Client: The target is a DUF695 domain-containing protein from Flavobacteriales.

Its sequence: MGLLSFFKSNKEDLDWDTIRSTEGVYPPNSITILMTETETGKPATGWLDLAYKDYPYKKYCPYNLQFSVEIDDSGSEELDMGTIEDYFKDLLKKECVVHVVARVATDFGMIMDMYIDNPEFAQATLMDLNEKEDKWIEFGCGFKYDPKWKEYRRIASLVG

The starting minibinder, 63 residues long: KIIFIMKVESNGKMSKSDKLKYAIKQLKENQEYYKELLEESGGKDEEARKIYEIISAAIKSLR

Modelled complex:
């Protein structure tokens, strides 16, 4: 029984300010590609991160943020969805722990499911961005208090 | 309706971006099989067409 065993026990009881400052707050990604159809027979495709299935810190990130961007597929230049994801993820990460757990493209555009710890900062930031005259891209967002990560579990159940 | 699920194996230092690029490569390889089926049928293999098209959508969605 060594010092590491003692710290392991205390890590399970550590406060969130301590936990979120470690590299372990973000687990190594475990990406699964999903290829599905909507009820109208249109593709609904993207990825789910299964690293979060047994993630121990879900209770500290109880806010599901569903983020959407309508994507014009007739434009002269197509924008990569990963670029859109990184822009918003990096913006929110300035003051939030941000878990992007899934991203799906549909005929309406792109949807990201996120879990965060700081909904007040995220809401203020996204509202402020949405009010700017020169905003980069139109987006929608919705917040839900989801401490048991029910939305994630619903999506993950599609994989088995 | 789920058509296909592809797990991307973790590979040490691979980033999420690298895992997605690897997935795109694998999807392109898989897509060639369905392209051949579609060509052999003169465009009449509707199941191959469906799979070809959903793989194309997936590749685009992963970028």
């Amino acid at each position: 029984m060594g010092l590491l065993s003692f710290f392991k026990s205390n890590k399970e009881d550590l406060d969130w300010d301590t936990i979120r400052s470690t590299e372990g707050v973000y687990p190594p990604n475990s990406i699964t590609i999903l290829m599905t159809e909507t009820e109208t027979g249109k593709p609904a495709t993207g990825w789910l991160d299964l690293a979060y299935k047994d993630y121990p810190y879900k209770k500290y990130c109880p806010y599901n943020l569903q983020f959407s961007v309508e994507i014009d597929d007739s434009g002269s230049e197509e924008l990569d969805m990963g670029t859109i994801e990184d822009y918003f993820k990096d913006l929110l990460k300035k003051e939030c722990v941000v878990h992007v757990v899934a991203r799906v493209a549909t005929d309406f555009g792109m949807i990201m499911d996120m879990y965060i710890d700081n909904p007040e900062f995220a809401q203020a930031t996204l509202m402020d961005l949405n009010e700017k005259e020169d905003k980069w891209i139109e987006f929608g967002c919705g917040f839900k208090y989801d401490p048991k990560w029910k939305e994630y579990r619903r999506i993950a159940s599609l994989v088995g | 309706k789920i058509i296909f699920i592809m797990k991307v194996e973790s590979n040490g230092k691979m980033s999420k971006s690298d895992k997605l690029k690897y997935a795109i490569k694998q999807l392109k390889e898989n897509q060639e099989y369905y392209k051949e089926l579609l060509e052999e049928s003169g465009g009449k293999d509707e199941e191959a067409r469906k799979i070809y098209e959903i793989i194309s959508a997936a590749i685009k969605s992963l970028r």

What is the site like?

Consultant: It centers on target strands bearing hydrophobic I31, I33, M35 and W47, with polar T45 alongside and acidic E37, D80, E85 and D86 around them. A binder strand pairs with the target backbone at I31, I33 and M35, while two binder helices supply side chains. All structures and binding effects here are computed estimates, with no experimental test behind them.

Client: What does the first trial, K1S, do?

Consultant: It is predicted to bind better. Binder K1, in the terminal loop, makes a backbone hydrogen bond with target E37, whereas serine only grazes that residue. The contacts don't explain the gain. K1S is carried forward into the incumbent, the best design so far, on which each trial builds and against which it is judged.

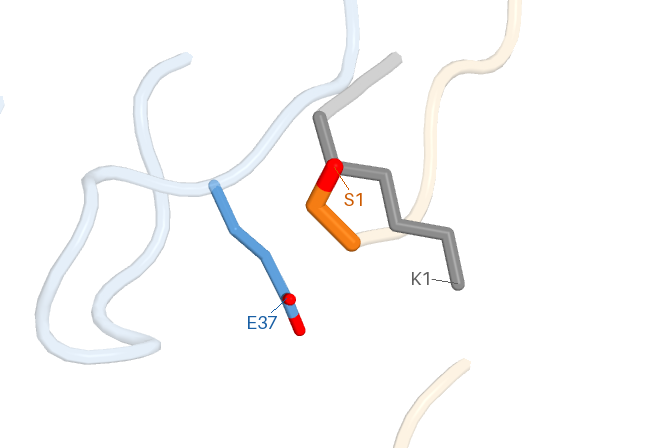
K1S beside target E37, with the old side chain gray, the new one orange and the target blue. Dashes in these pictures mark polar contacts in a single prediction; the text goes by what most predictions agree on, which may be fewer bonds.

Client: What about K19S?

Consultant: Predicted binding is about level, so the incumbent stays. In the binder's first helix, K19 hydrogen-bonds to the backbone of target N29. Serine also bonds to N29 and touches target I31, which suggests the positive charge is dispensable.

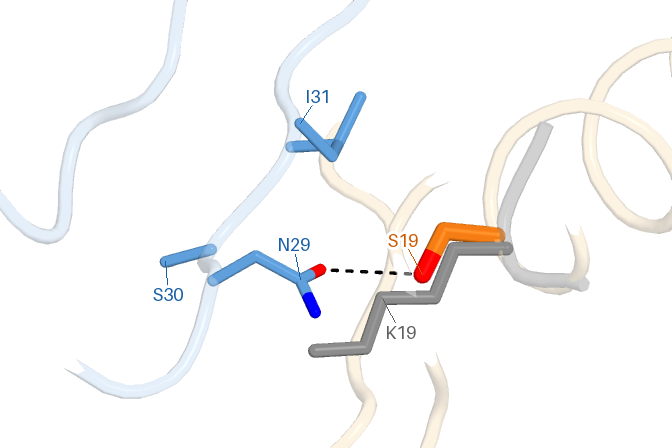
K19S with target N29, S30 and I31.

Client: And A23K, in the same helix?

Consultant: That is a large predicted loss. Binder A23 rests against target I33, and with lysine the binder has no reliable placement. A long, charged side chain probably cannot fit this close hydrophobic contact.

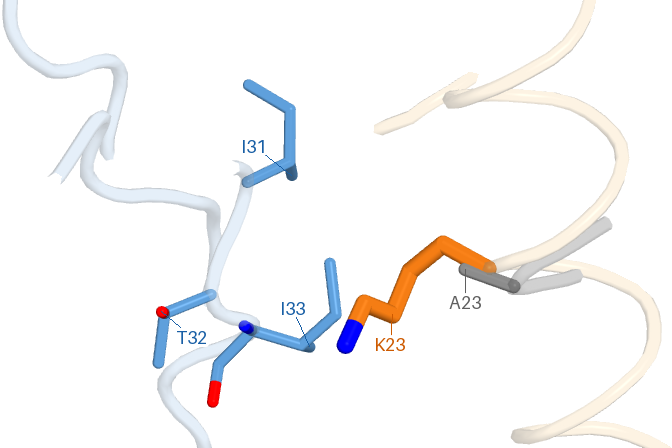
A23K overlaid on the incumbent's pose, with target I31, T32 and I33.

Client: How does R63A fare?

Consultant: It comes out far behind in the prediction. The binder's end residue keeps both its contact with target D80 and its backbone hydrogen bond with G82. Binder V8 loses target I33 and binder K16 loses target N29, but that also happens harmlessly with K19S. Arginine's charge may suit this acidic area, though the contacts leave the cause open.

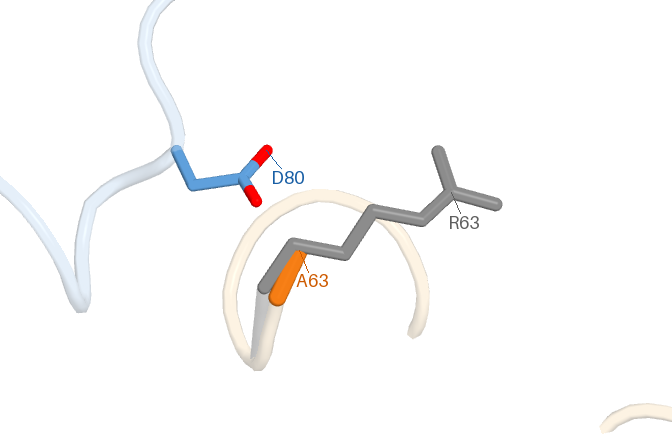
R63A beside target D80.

Client: What happens with I2H, I3N, K19Y and S61H together?

Consultant: The design is predicted to bind worse. Binder H2 stays marginal, N3 adds a hydrogen bond to target T36, and Y19 trades the bond to target N29 for contact with I31. In the second helix, H61 keeps serine's bonds to target T45 and R103 and reaches M81, A105 and T106. However, binder V8 comes away from target I31 and I33. That lost hydrophobic packing may outweigh the additions, but no edit can be singled out.

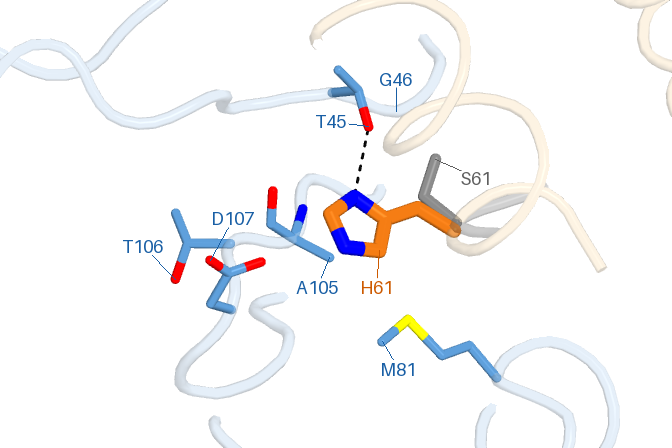
S61H with target T45, M81, A105 and T106.

Client: And M6Y, V8M, K16T and A57N?

Consultant: They bring a large predicted loss, with no dependable bound arrangement. In the incumbent, M6 and V8 pair with the target strand, K16 lies against target W47 and forms a salt bridge with E85, and A57 meets target P43. Threonine cannot keep that bridge, and the other edits add bulk, so several causes are plausible.

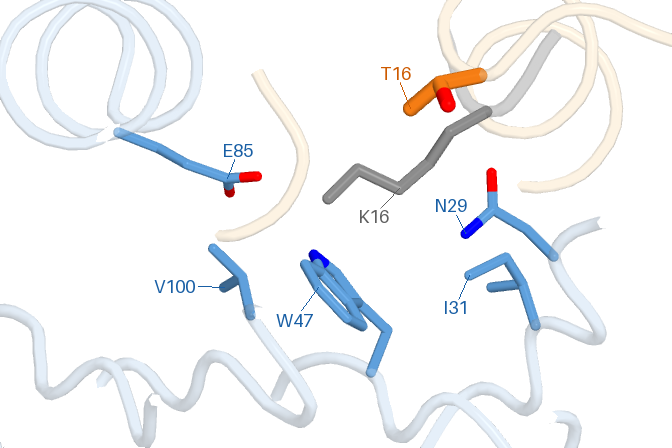
K16T overlaid on the incumbent's pose, with target I31, W47 and E85.

Client: What does A57W do alone?

Consultant: It is predicted to bind far worse. Binder A57, in the second helix, touches target P43 and hydrogen-bonds through its backbone to T45. Tryptophan meets target A105 and T106 instead, while binder V8 loses its packing against target I31 and I33. The big ring seems to disturb how the binder sits.

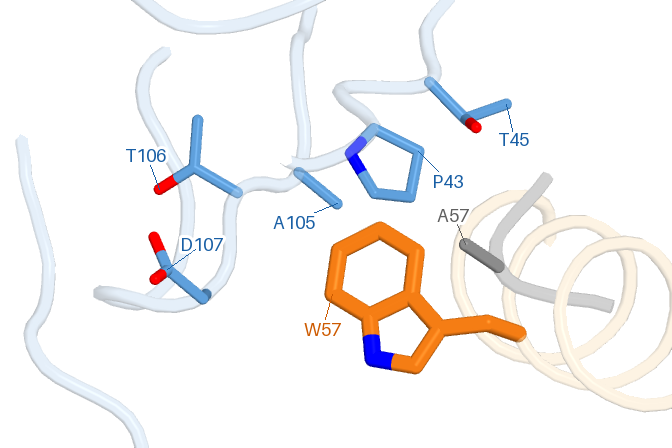
A57W with target P43, T45, A105 and T106.

Client: How about I2L, M6Y, K16S and K50N?

Consultant: That set falls far behind in the prediction, and its placement is uncertain. Binder I2 is peripheral, but M6 lies on target I33, and binder K16 and K50 form salt bridges with target E85 and E37. Neutral replacements give up those charge pairs, and tyrosine may crowd the strand. Their shares cannot be separated.

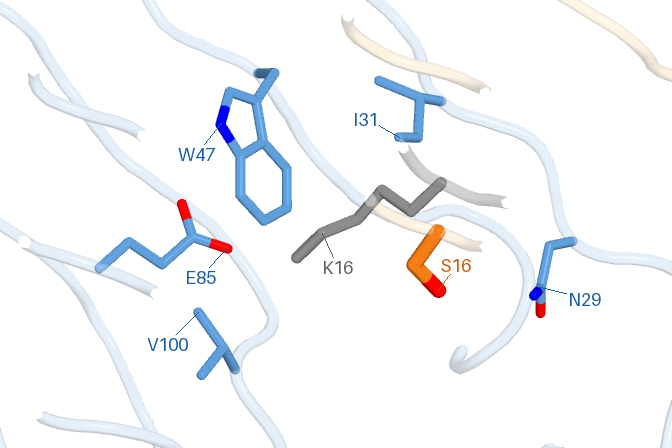
K16S with target N29, I31, W47 and E85.

Client: What comes of I2T, I3T, I5L and K60E?

Consultant: A predicted loss. Both threonines hydrogen-bond to target T36, T2 through its backbone, and binder L5 adds target T32 and L34 to the existing V159 contact. But the incumbent's K60 forms a salt bridge with target D73, and glutamate finds no stable partner. Reversing a charge near an acidic surface could be the cost, although this trial doesn't isolate it.

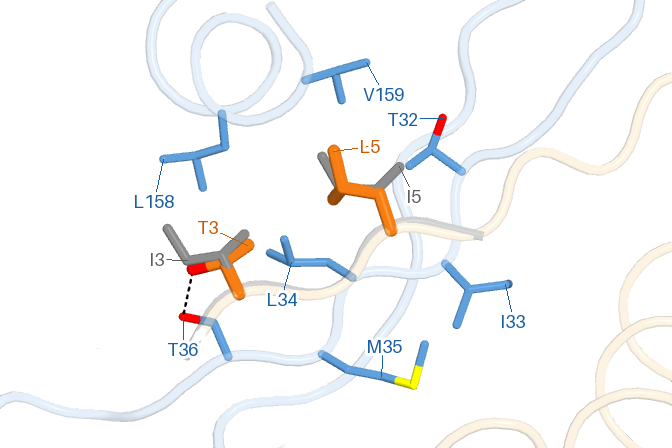
I5L and I3T with target T32, L34, T36 and V159.

Client: And L20F?

Consultant: The binder is predicted to bind much worse. Its L20, in the first helix, sits against target W47, and the phenylalanine version yields no trustworthy complex. Both side chains are hydrophobic, so size and shape probably matter here.

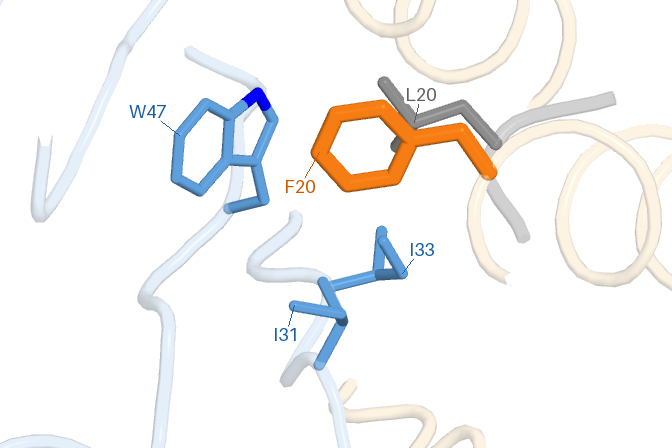
L20F with target I31, I33 and W47.

Client: What about F4N, M6Y, K16F and L62K?

Consultant: The predicted loss is large, and the binding arrangement is unresolved. Binder F4 covers target M35, M6 covers I33, and L62 nestles against I33, G46 and W47. The edits make all three more polar and remove binder K16's charge beside target E85. M6Y never appears alone, so its own effect is unknown.

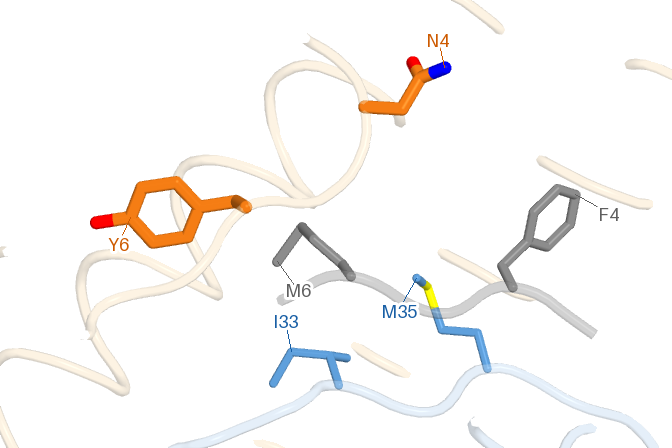
F4N and M6Y overlaid on the incumbent's pose, with target I33 and M35.

Client: How do I2N, I3L, V8W and I54W do?

Consultant: They come out far behind in the prediction, without a credible placement. Binder I2 and I3 lie by target T36, V8 against target I31 and I33, and I54 against target M35. The tryptophans may overfill those contacts, but neither is examined separately.

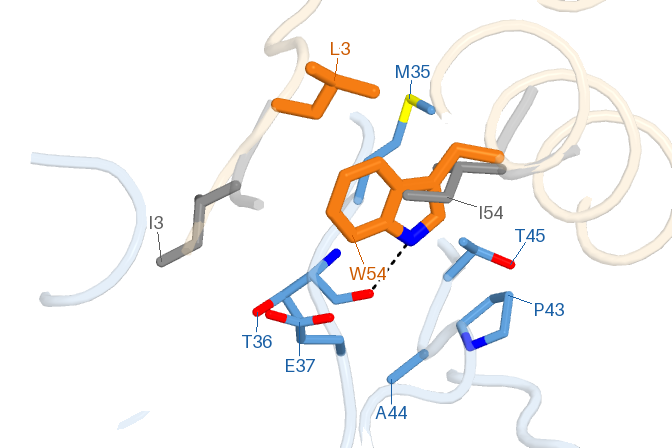
I54W and I3L with target M35, T36, E37 and P43.

Client: And I2G, F4V, A23M and L62I?

Consultant: This design is predicted to bind far worse, and its new contacts can't be read reliably. Beyond trimming peripheral I2, it shrinks binder F4 over target M35, enlarges binder A23 against target I33, and shifts the branching of binder L62 beside target W47. Keeping those positions hydrophobic is apparently not enough.

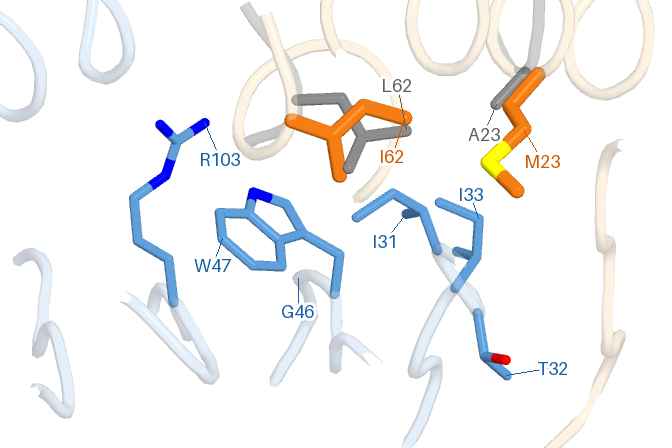
L62I and A23M with target I31, I33, G46 and W47.

Client: What does L62E do?

Consultant: It gives a large predicted loss, leaving no convincing bound structure. Binder L62, in the second helix, covers target I33, G46 and W47. Glutamate would probably have to shed water against that nonpolar patch with little in return, which also fits the set containing L62K.

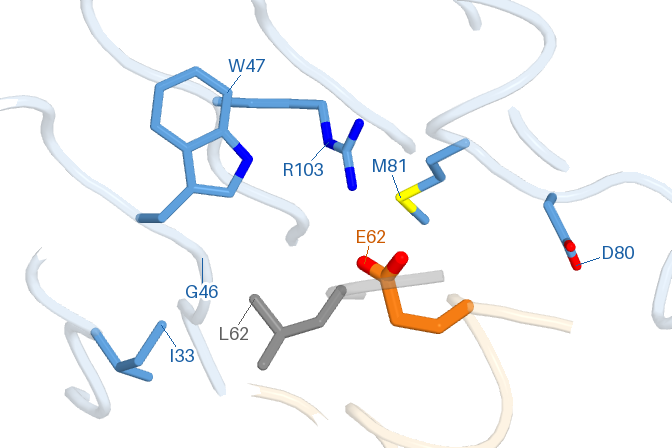
L62E overlaid on the incumbent's pose, with target I33, G46 and W47.

Client: How about A58L?

Consultant: It lands far behind in the prediction. Binder A58 touches target M35 and T45, whereas leucine keeps only T45. Binder F4 and L27 also lose their packing with M35, and K50 loses its bridge to target E37. The extra bulk seems to pry apart the cluster around M35.

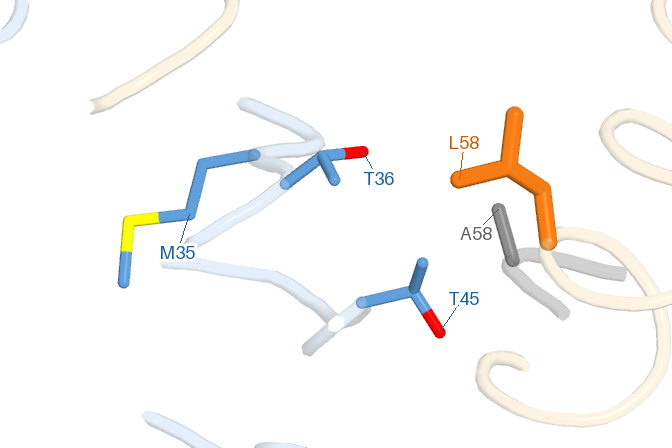
A58L with target M35, T36 and T45.

Client: And A57I?

Consultant: It is predicted to bind much worse. Isoleucine touches target P43 and T45 but lacks alanine's backbone bond to T45. Binder S61 loses its T45 bond too, while L27 and K50 part from target M35 and E37. Together with A57W, this suggests the helix needs a small residue here to sit close.

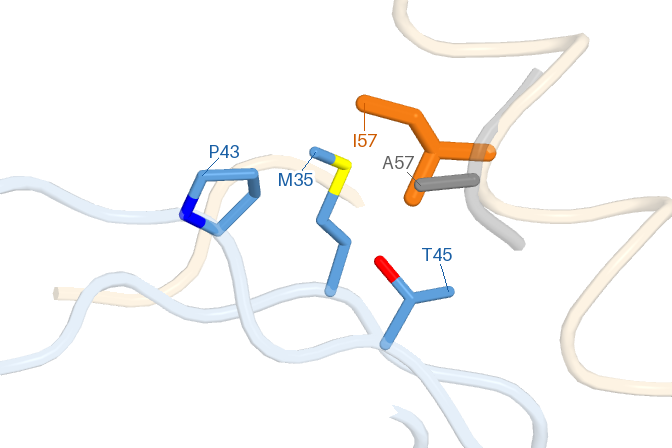
A57I with target M35, P43 and T45.

Client: What happens with I3F, F4L, S17K and K19L?

Consultant: They come out ahead in the prediction and join the incumbent. Binder F3 keeps target T36 and reaches L158, while L4 preserves the backbone pairing and packing with target M35. Where binder S17 has no regular partner, lysine forms a salt bridge with target D86. Binder L19 swaps a hydrogen bond for packing against target N29 and I31, and binder K7 now meets target T32. Added nonpolar contact and matched charge plausibly help, but the credit belongs to the set.

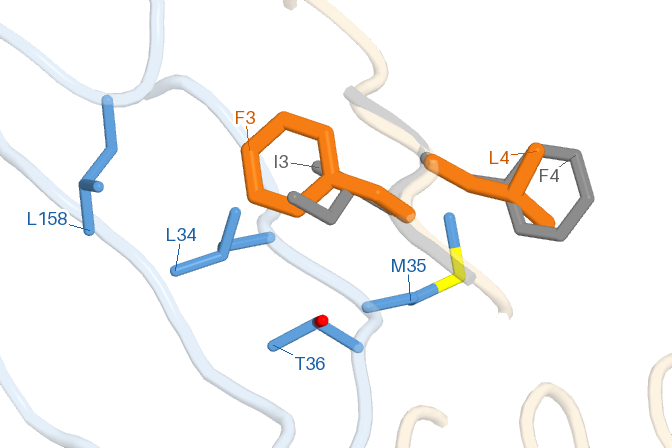
F4L and I3F with target L34, M35, T36 and L158.

Client: Which design is best overall?

Consultant: The one carrying K1S, I3F, F4L, S17K and K19L. It is predicted to bind far better than the start, with a confidently modeled interface.

Its sequence: SIFLIMKVESNGKMSKKDLLKYAIKQLKENQEYYKELLEESGGKDEEARKIYEIISAAIKSLR

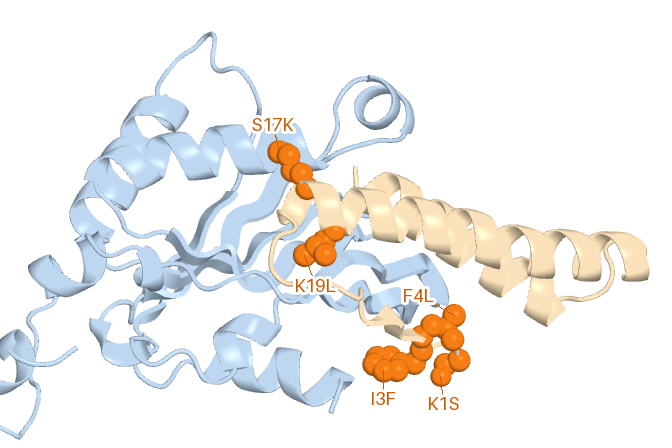
The final complex, with the target pale blue, the binder pale orange and side chains that differ from the start as orange spheres.

Client: So what does this target want from a binder?

Consultant: The predictions favor backbone pairing from binder L4, M6 and V8 to target M35, I33 and I31, with hydrophobic side chains covering those residues. They favor leucine at binder positions 20 and 62 against target W47, and alanine at 23, 57 and 58, where the helices appear to have little room. The best design also retains L27 and I54 around target M35, and S61 bonded to target T45.

At the edges, they favor keeping binder R63 and having lysines at 16, 17 and 50 facing target E85, D86 and E37, though the lysine evidence comes from combined edits. Binder positions 1, 3 and 19 accept some change. The predictions argue against enlarging the three alanines, putting phenylalanine at 20, bringing charge onto the hydrophobic patch, or adding peripheral contacts at the expense of central packing.